The target is a haloacid dehalogenase from Gammaproteobacteria.

Target sequence: MRLIIFDIDGTLVSGASSEARFARFLWQQGALGLRQLAAFAWFTLRYLPRFGRHVMQKNKAYLSGHSERHIADLATRFVAEVLPEVLSPAVVERLRHHQQAGDRVVLLSGTPQFIADALAEALEVREAIGARCCTENGVFTAAPPRRHPYGPTKIDAAETLAAHAKLPLDEAVAFGDSINDAYLFRVVGEAIAVEPDRRLSREAVGAGWEIITGQASPMA

Starting nanobody, numbered sequentially along the chain: EVQLLESGGGEVQPGGSLRLSCAASGFTGSIKQMSWYRQAPGKQREWVSTIEGLGRTKYAESVKGRFTISRDNAKNTLYLQMSSLRAEDTAVYYCAAFILRSGPGVSRYDRLKEYWGQGTLVTVKP

Every structure and every shift in binding described here is a computational prediction, and none has been checked by measurement.

The first candidate changes glutamine 33 to leucine in the binder's CDR1. The parent, for now the starting design, has no reliable placement on the target, so we cannot say what Gln33 touches. With this change, the complex is predicted to form less readily. The variant cannot be placed either. Leucine gives up the amide's hydrogen bonding, which may matter, but there are no contacts to confirm it.

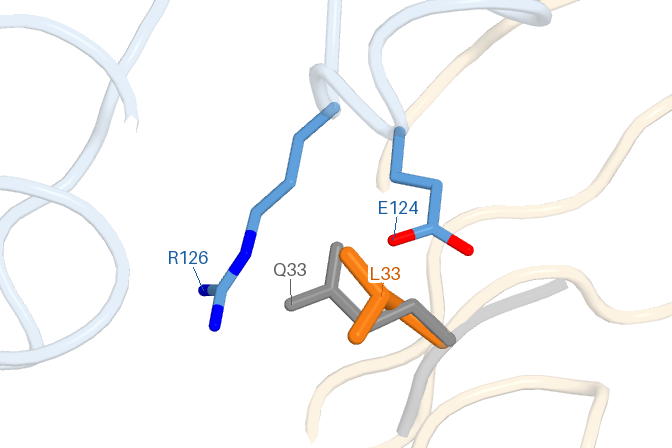
Glutamine 33 to leucine, with the parent laid onto the new pose, the old side chain in gray, the new one in orange and target Glu124 and Arg126 in blue. Throughout, dashed lines are the polar contacts of just the one model drawn; some don't hold up in repeat predictions, and the text doesn't count them.

In CDR3, the next candidate changes phenylalanine 98 to glutamine, replacing a ring whose partners are unknown. This one is predicted to bind more loosely than the parent. Its position on the target remains uncertain, so I can only suspect that a flexible, polar amide is a poor substitute for a flat aromatic surface.

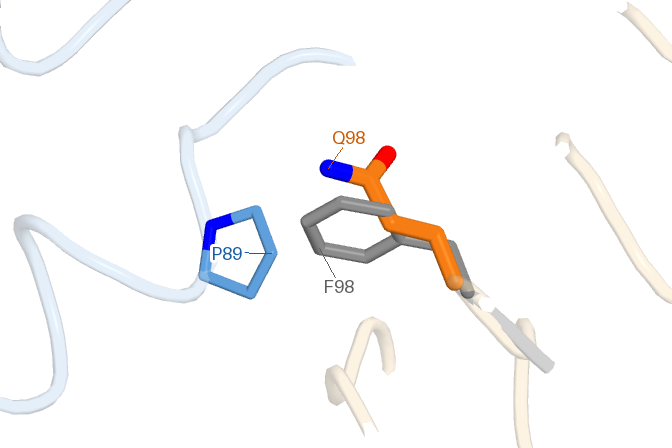
Phenylalanine 98 to glutamine near target Pro89, with the parent laid onto the new pose.

At the same site, phenylalanine 98 to tyrosine keeps the ring and adds a hydroxyl. In terms of predicted binding, the variant is essentially unchanged, and the parent stays. We do get contacts to look at: Tyr98 lies against target Arg186 and hydrogen bonds to it. Aromatic rings pair well with arginine's flat guanidinium group, so the ring is probably the useful part, with the hydroxyl adding little.

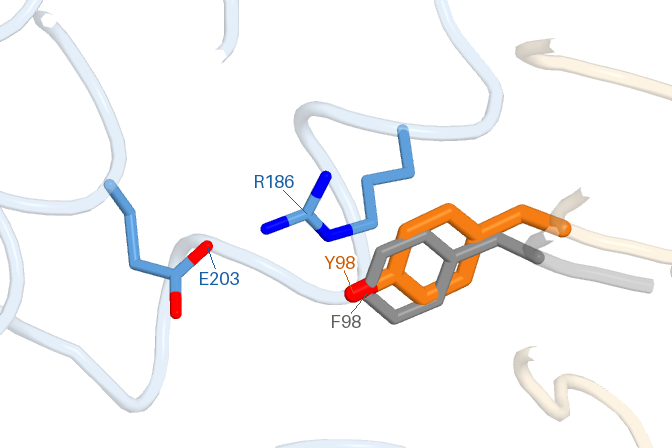
Phenylalanine 98 to tyrosine, with target Arg186 and Glu203.

Another candidate combines lysine 58 to glutamine, in CDR2, with phenylalanine 98 to tyrosine. Neither original residue has contacts we can trust. Once both changes are made, the binder is expected to grip the target more loosely than the parent does. No dependable arrangement emerges. Since tyrosine alone is neutral, suspicion falls on the loss of Lys58, although the two changes could interact.

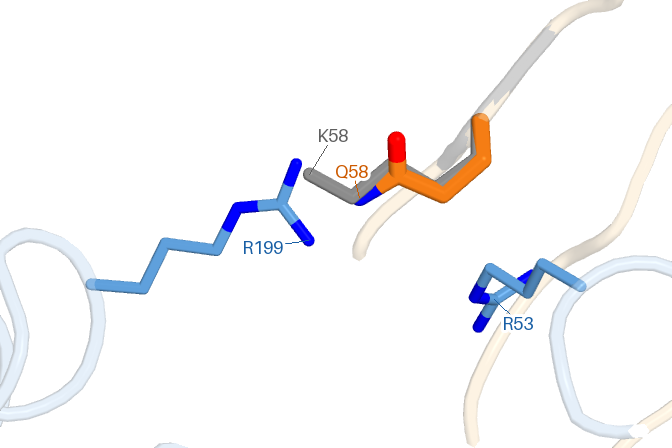
Lysine 58 to glutamine near target Arg53 and Arg199, with the parent laid onto the new pose.

Arginine 111 to leucine swaps a charged CDR3 residue, as yet without known partners, for a hydrophobic one. Against the parent, this variant is predicted to be the weaker binder. The charge may be useful, but the complex is too poorly defined to show how.

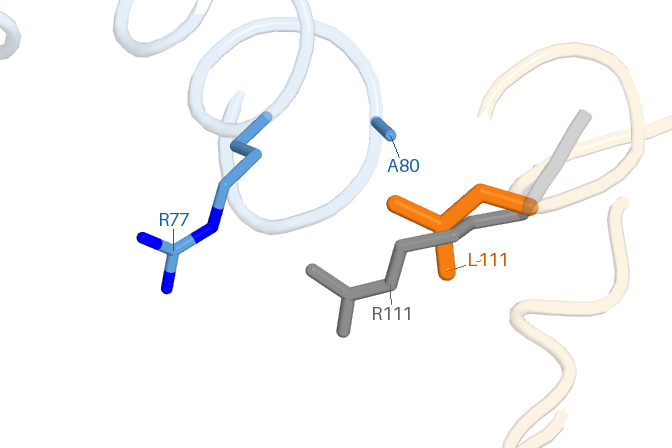
Arginine 111 to leucine near target Arg77 and Ala80, with the parent superposed on the new pose.

Back in CDR1, where the parent's contacts are equally unclear, comes lysine 32 to tryptophan. The variant shows reduced computed binding. It finds no settled position, so the cost could come from the missing charge, the bulky indole or both.

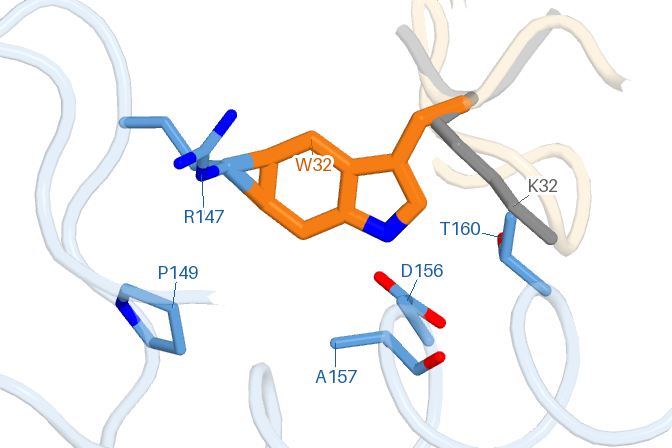
Lysine 32 to tryptophan among target Arg147, Pro149, Asp156, Ala157 and Thr160, with the parent superposed on the new pose.

Lysine 58 to leucine alters that CDR2 position on its own, again with no known contacts to start from. If the binder takes this change, its complex is expected to form less readily. The structure is too uncertain to explain why, though both candidates that remove Lys58 fall behind, which suggests that its long, charged side chain helps this parent.

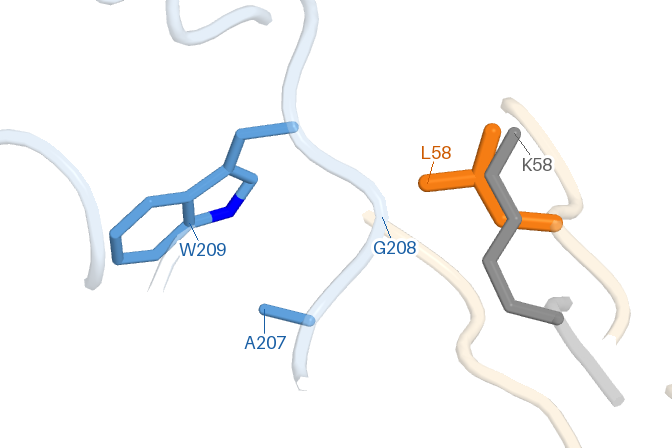
Lysine 58 to leucine, with target Ala207, Gly208 and Trp209.

Serine 102 to leucine puts a larger, nonpolar side chain at a CDR3 position whose surroundings are unresolved. The prediction is for looser binding than the parent's. There are no trustworthy contacts to account for it, and the starting design remains the parent.

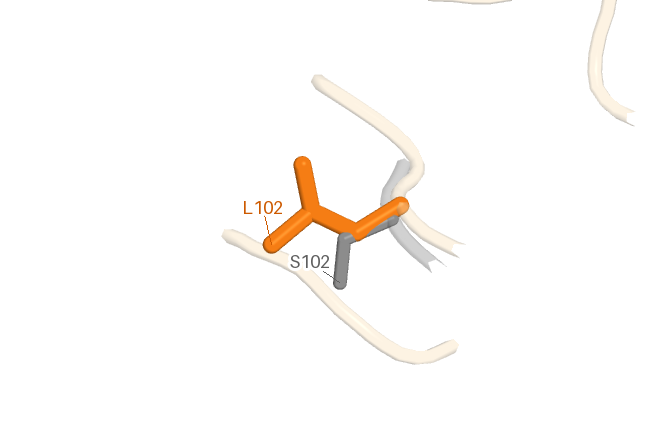
Serine 102 to leucine, with the parent superposed on the new pose and no target residue near enough to draw.

Glutamate 52 to threonine replaces an acidic CDR2 residue, also without assignable partners, with a short neutral one. Predicted binding is improved, and this candidate becomes the parent. The nanobody now has a defined position, in which Thr52 only grazes target Gly189. So light a contact suggests that the benefit lies mostly in removing glutamate, whose length and negative charge may sit badly on a surface that includes target Asp170, Glu171 and Glu190.

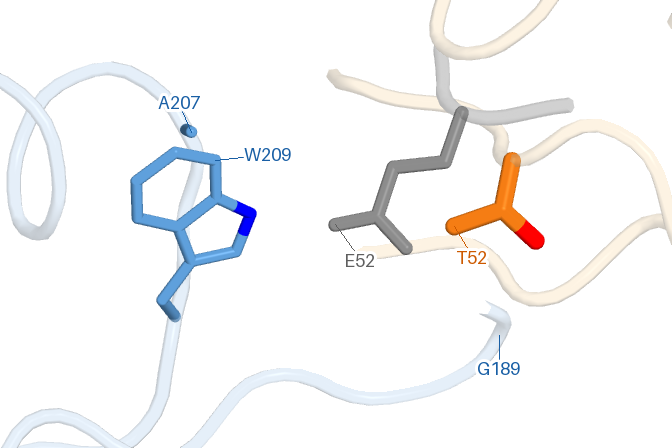
Glutamate 52 to threonine, with target Gly189, Ala207 and Trp209.

With Thr52 carried forward, the next change is leucine 54 to arginine, also in CDR2. Leu54 rests against target Asp170 and Glu171. With arginine there, the binder is predicted to hold the target more loosely than the parent does. The defined placement is lost as well. A positive charge beside two carboxylates looks attractive on paper, but my reading is that there is too little room for so long a side chain.

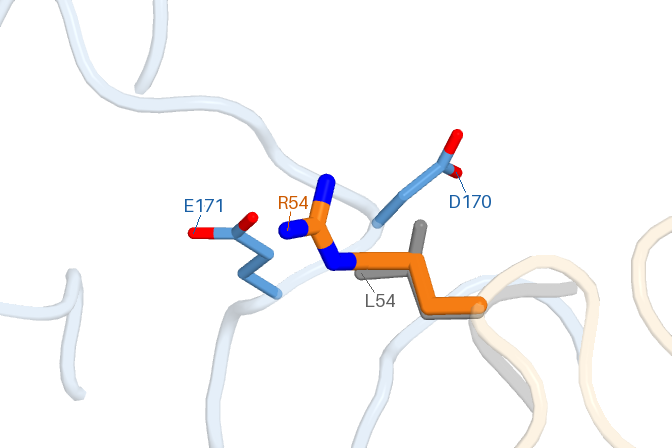
Leucine 54 to arginine beside target Asp170 and Glu171, with the variant laid onto the parent's pose.

The following candidate pairs leucine 54 to glycine with arginine 111 to leucine. In the parent, Leu54 meets target Asp170 and Glu171, while Arg111 forms salt bridges with Asp156 and Glu159 on a target helix. Compared with the parent, this is predicted to be by far the weaker binder. It no longer docks convincingly. The two effects cannot be separated here, but leucine cannot make those salt bridges and is unfavorable at 111 in the starting design too, so I suspect the lost arginine.

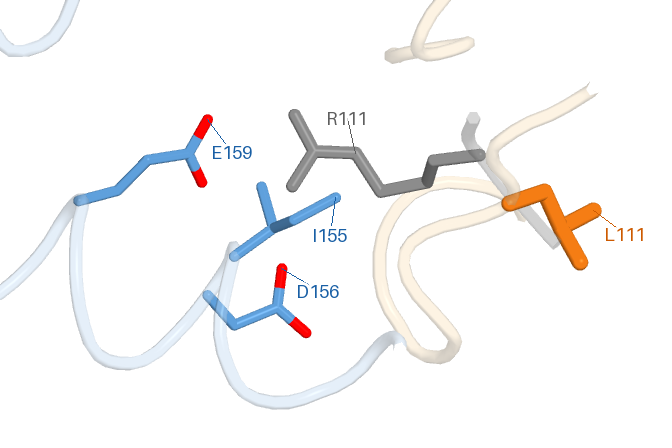
Arginine 111 to leucine beside target Ile155, Asp156 and Glu159, with the variant laid onto the parent's pose.

Lysine 32 to phenylalanine replaces a CDR1 side chain that lies against target Val187 and makes a salt bridge to target Asp170. The variant shows sharply reduced binding in the prediction, and its contacts cannot be assigned. Lysine seems to do two jobs, offering its aliphatic stem to the valine and its amine to the aspartate. An aromatic ring cannot pair with the carboxylate that way, which would also account for the tryptophan result.

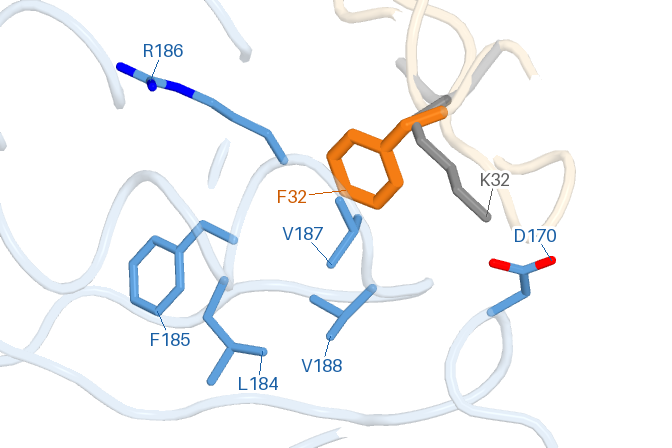
Lysine 32 to phenylalanine near target Asp170 and Leu184 through Val188, with the variant laid onto the parent's pose.

Leucine 54 to valine shortens the binder side chain that leans on target Asp170 and Glu171. This one is predicted to bind much more tightly than the parent, and takes its place. Val54 touches the same acidic residues. Elsewhere, binder Gln33 loses its hydrogen bond to target Trp209, and binder Lys58 loses its bond to the backbone of target Gly208, so the contacts alone do not explain the gain. Perhaps a smaller residue crowds the carboxylates less and leaves them better hydrated, which fits the poor showing of arginine.

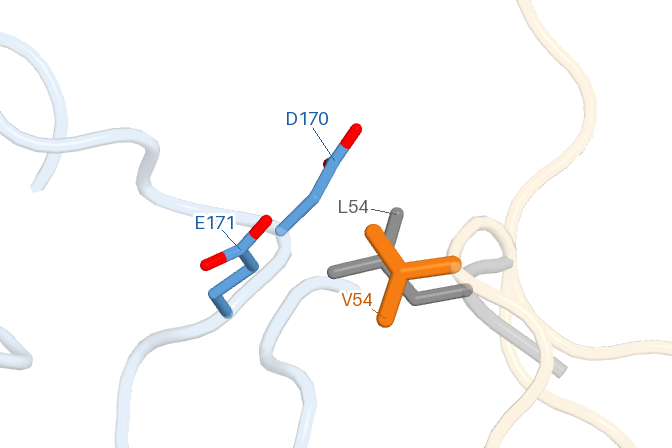
Leucine 54 to valine, with target Asp170 and Glu171.

On the parent carrying Thr52 and Val54, arginine 111 to glutamate reverses the charge that pairs with target Asp156 and Glu159. After this change, the binder is expected to grip far more loosely than the parent. It has no credible placement, most likely because a carboxylate now faces an acidic patch and attraction turns to repulsion. Taken with the leucine variants, this argues for a positive charge at 111.

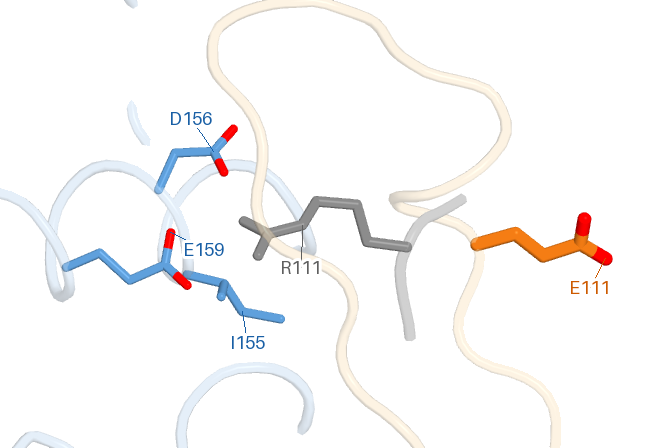
Arginine 111 to glutamate beside target Ile155, Asp156 and Glu159, with the variant laid onto the parent's pose.

Next, valine 54 to glycine comes together with arginine 101 to leucine. Val54 sits against target Asp170 and Glu171, whereas Arg101, in CDR3, makes no persistent contact with the target. Against the parent, the variant is predicted to be the stronger binder, and both changes are kept. Gly54 just brushes Asp170, and Leu101 has no steady partner either. Binder Gln33, however, regains its hydrogen bond to target Trp209 and adds a backbone-to-backbone bond with target Arg186. Glycine may let the binder settle closer, or leucine may alter how CDR3 folds, and neither can take the credit alone. The result does make glycine a less likely culprit in its earlier pairing with Leu111.

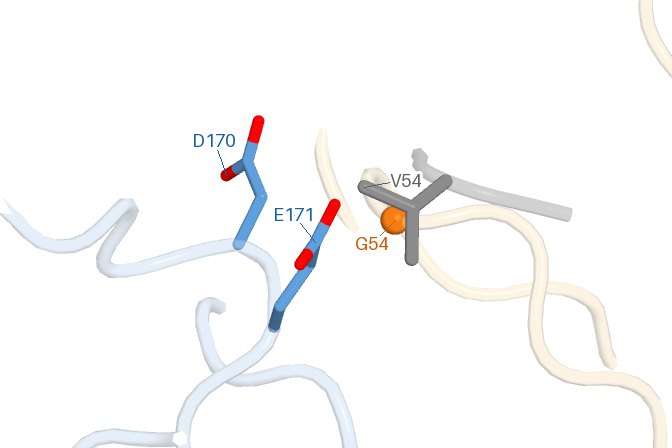
Valine 54 to glycine, with target Asp170 and Glu171.

Phenylalanine 98 to isoleucine keeps this CDR3 position hydrophobic while replacing the ring that lies against target Arg186. With this change, the complex is predicted to form far less readily, and the parent stays. The variant has no well-defined position on the target. Since tyrosine is tolerated and both glutamine and isoleucine fall short, the site appears to need an aromatic face, plausibly for a cation–π interaction with the arginine.

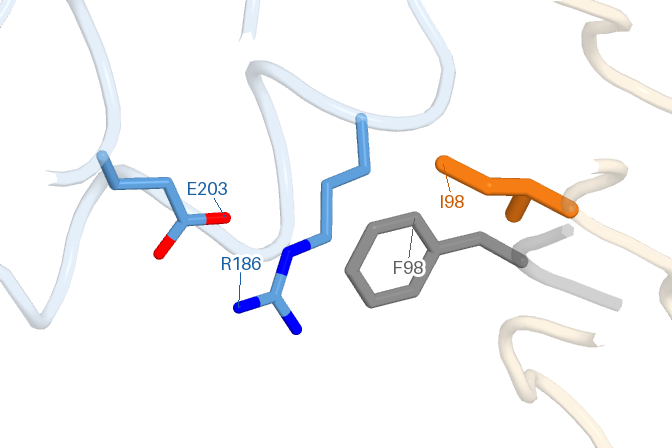
Phenylalanine 98 to isoleucine, with target Arg186 and Glu203.

The best design overall therefore differs from the start by glutamate 52 to threonine, leucine 54 to glycine and arginine 101 to leucine. It is predicted to bind far better than the starting nanobody, through a confidently modelled interface.

Final sequence: EVQLLESGGGEVQPGGSLRLSCAASGFTGSIKQMSWYRQAPGKQREWVSTITGGGRTKYAESVKGRFTISRDNAKNTLYLQMSSLRAEDTAVYYCAAFILLSGPGVSRYDRLKEYWGQGTLVTVKP

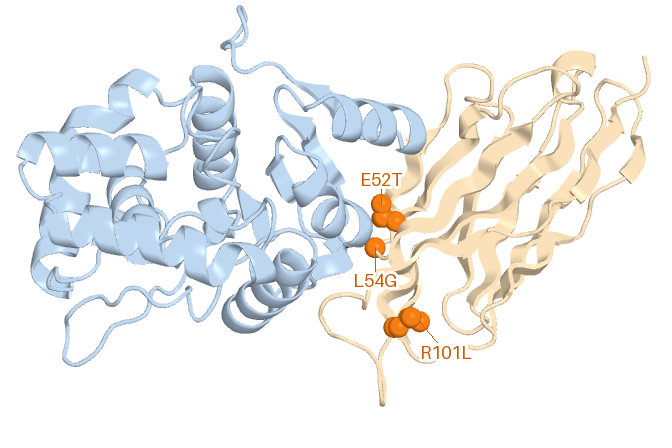
The whole final complex, with the target in pale blue, the binder in pale orange and the side chains that differ from the start as orange spheres.

What the predictions favor against this target is well-placed positive charge around a closely packed center. The binder's Lys32 should reach target Asp170 while lying along Val187, its Arg111 should pair with target Asp156 and Glu159, and position 98 should present an aromatic ring to target Arg186. Glutamine suits binder position 33, where it meets target Arg186 and Trp209 through both packing and hydrogen bonds.

Other modelled contacts come from positions that are never varied, so their preferences are less certain. In CDR3, Leu100 covers target Ile155, Tyr109 rests on target Thr153, and Leu112 nestles among target Ile155, Tyr183, Arg186 and Val187. Framework Trp47 lies over target Gly206 through Gly208, while binder Tyr37 and Thr50 hydrogen bond to the backbone of target Gly206 and Ala207, respectively. Binder Arg56 sits near target Arg2, a possible repulsion that remains untested.

In CDR2, the predictions favor small, uncharged residues: threonine at 52, and valine or, at least alongside Leu101, glycine at 54. They disfavor glutamate at 52, long side chains at 54, aromatic replacements for Lys32, a neutral or acidic residue at 111, and loss of the ring at 98.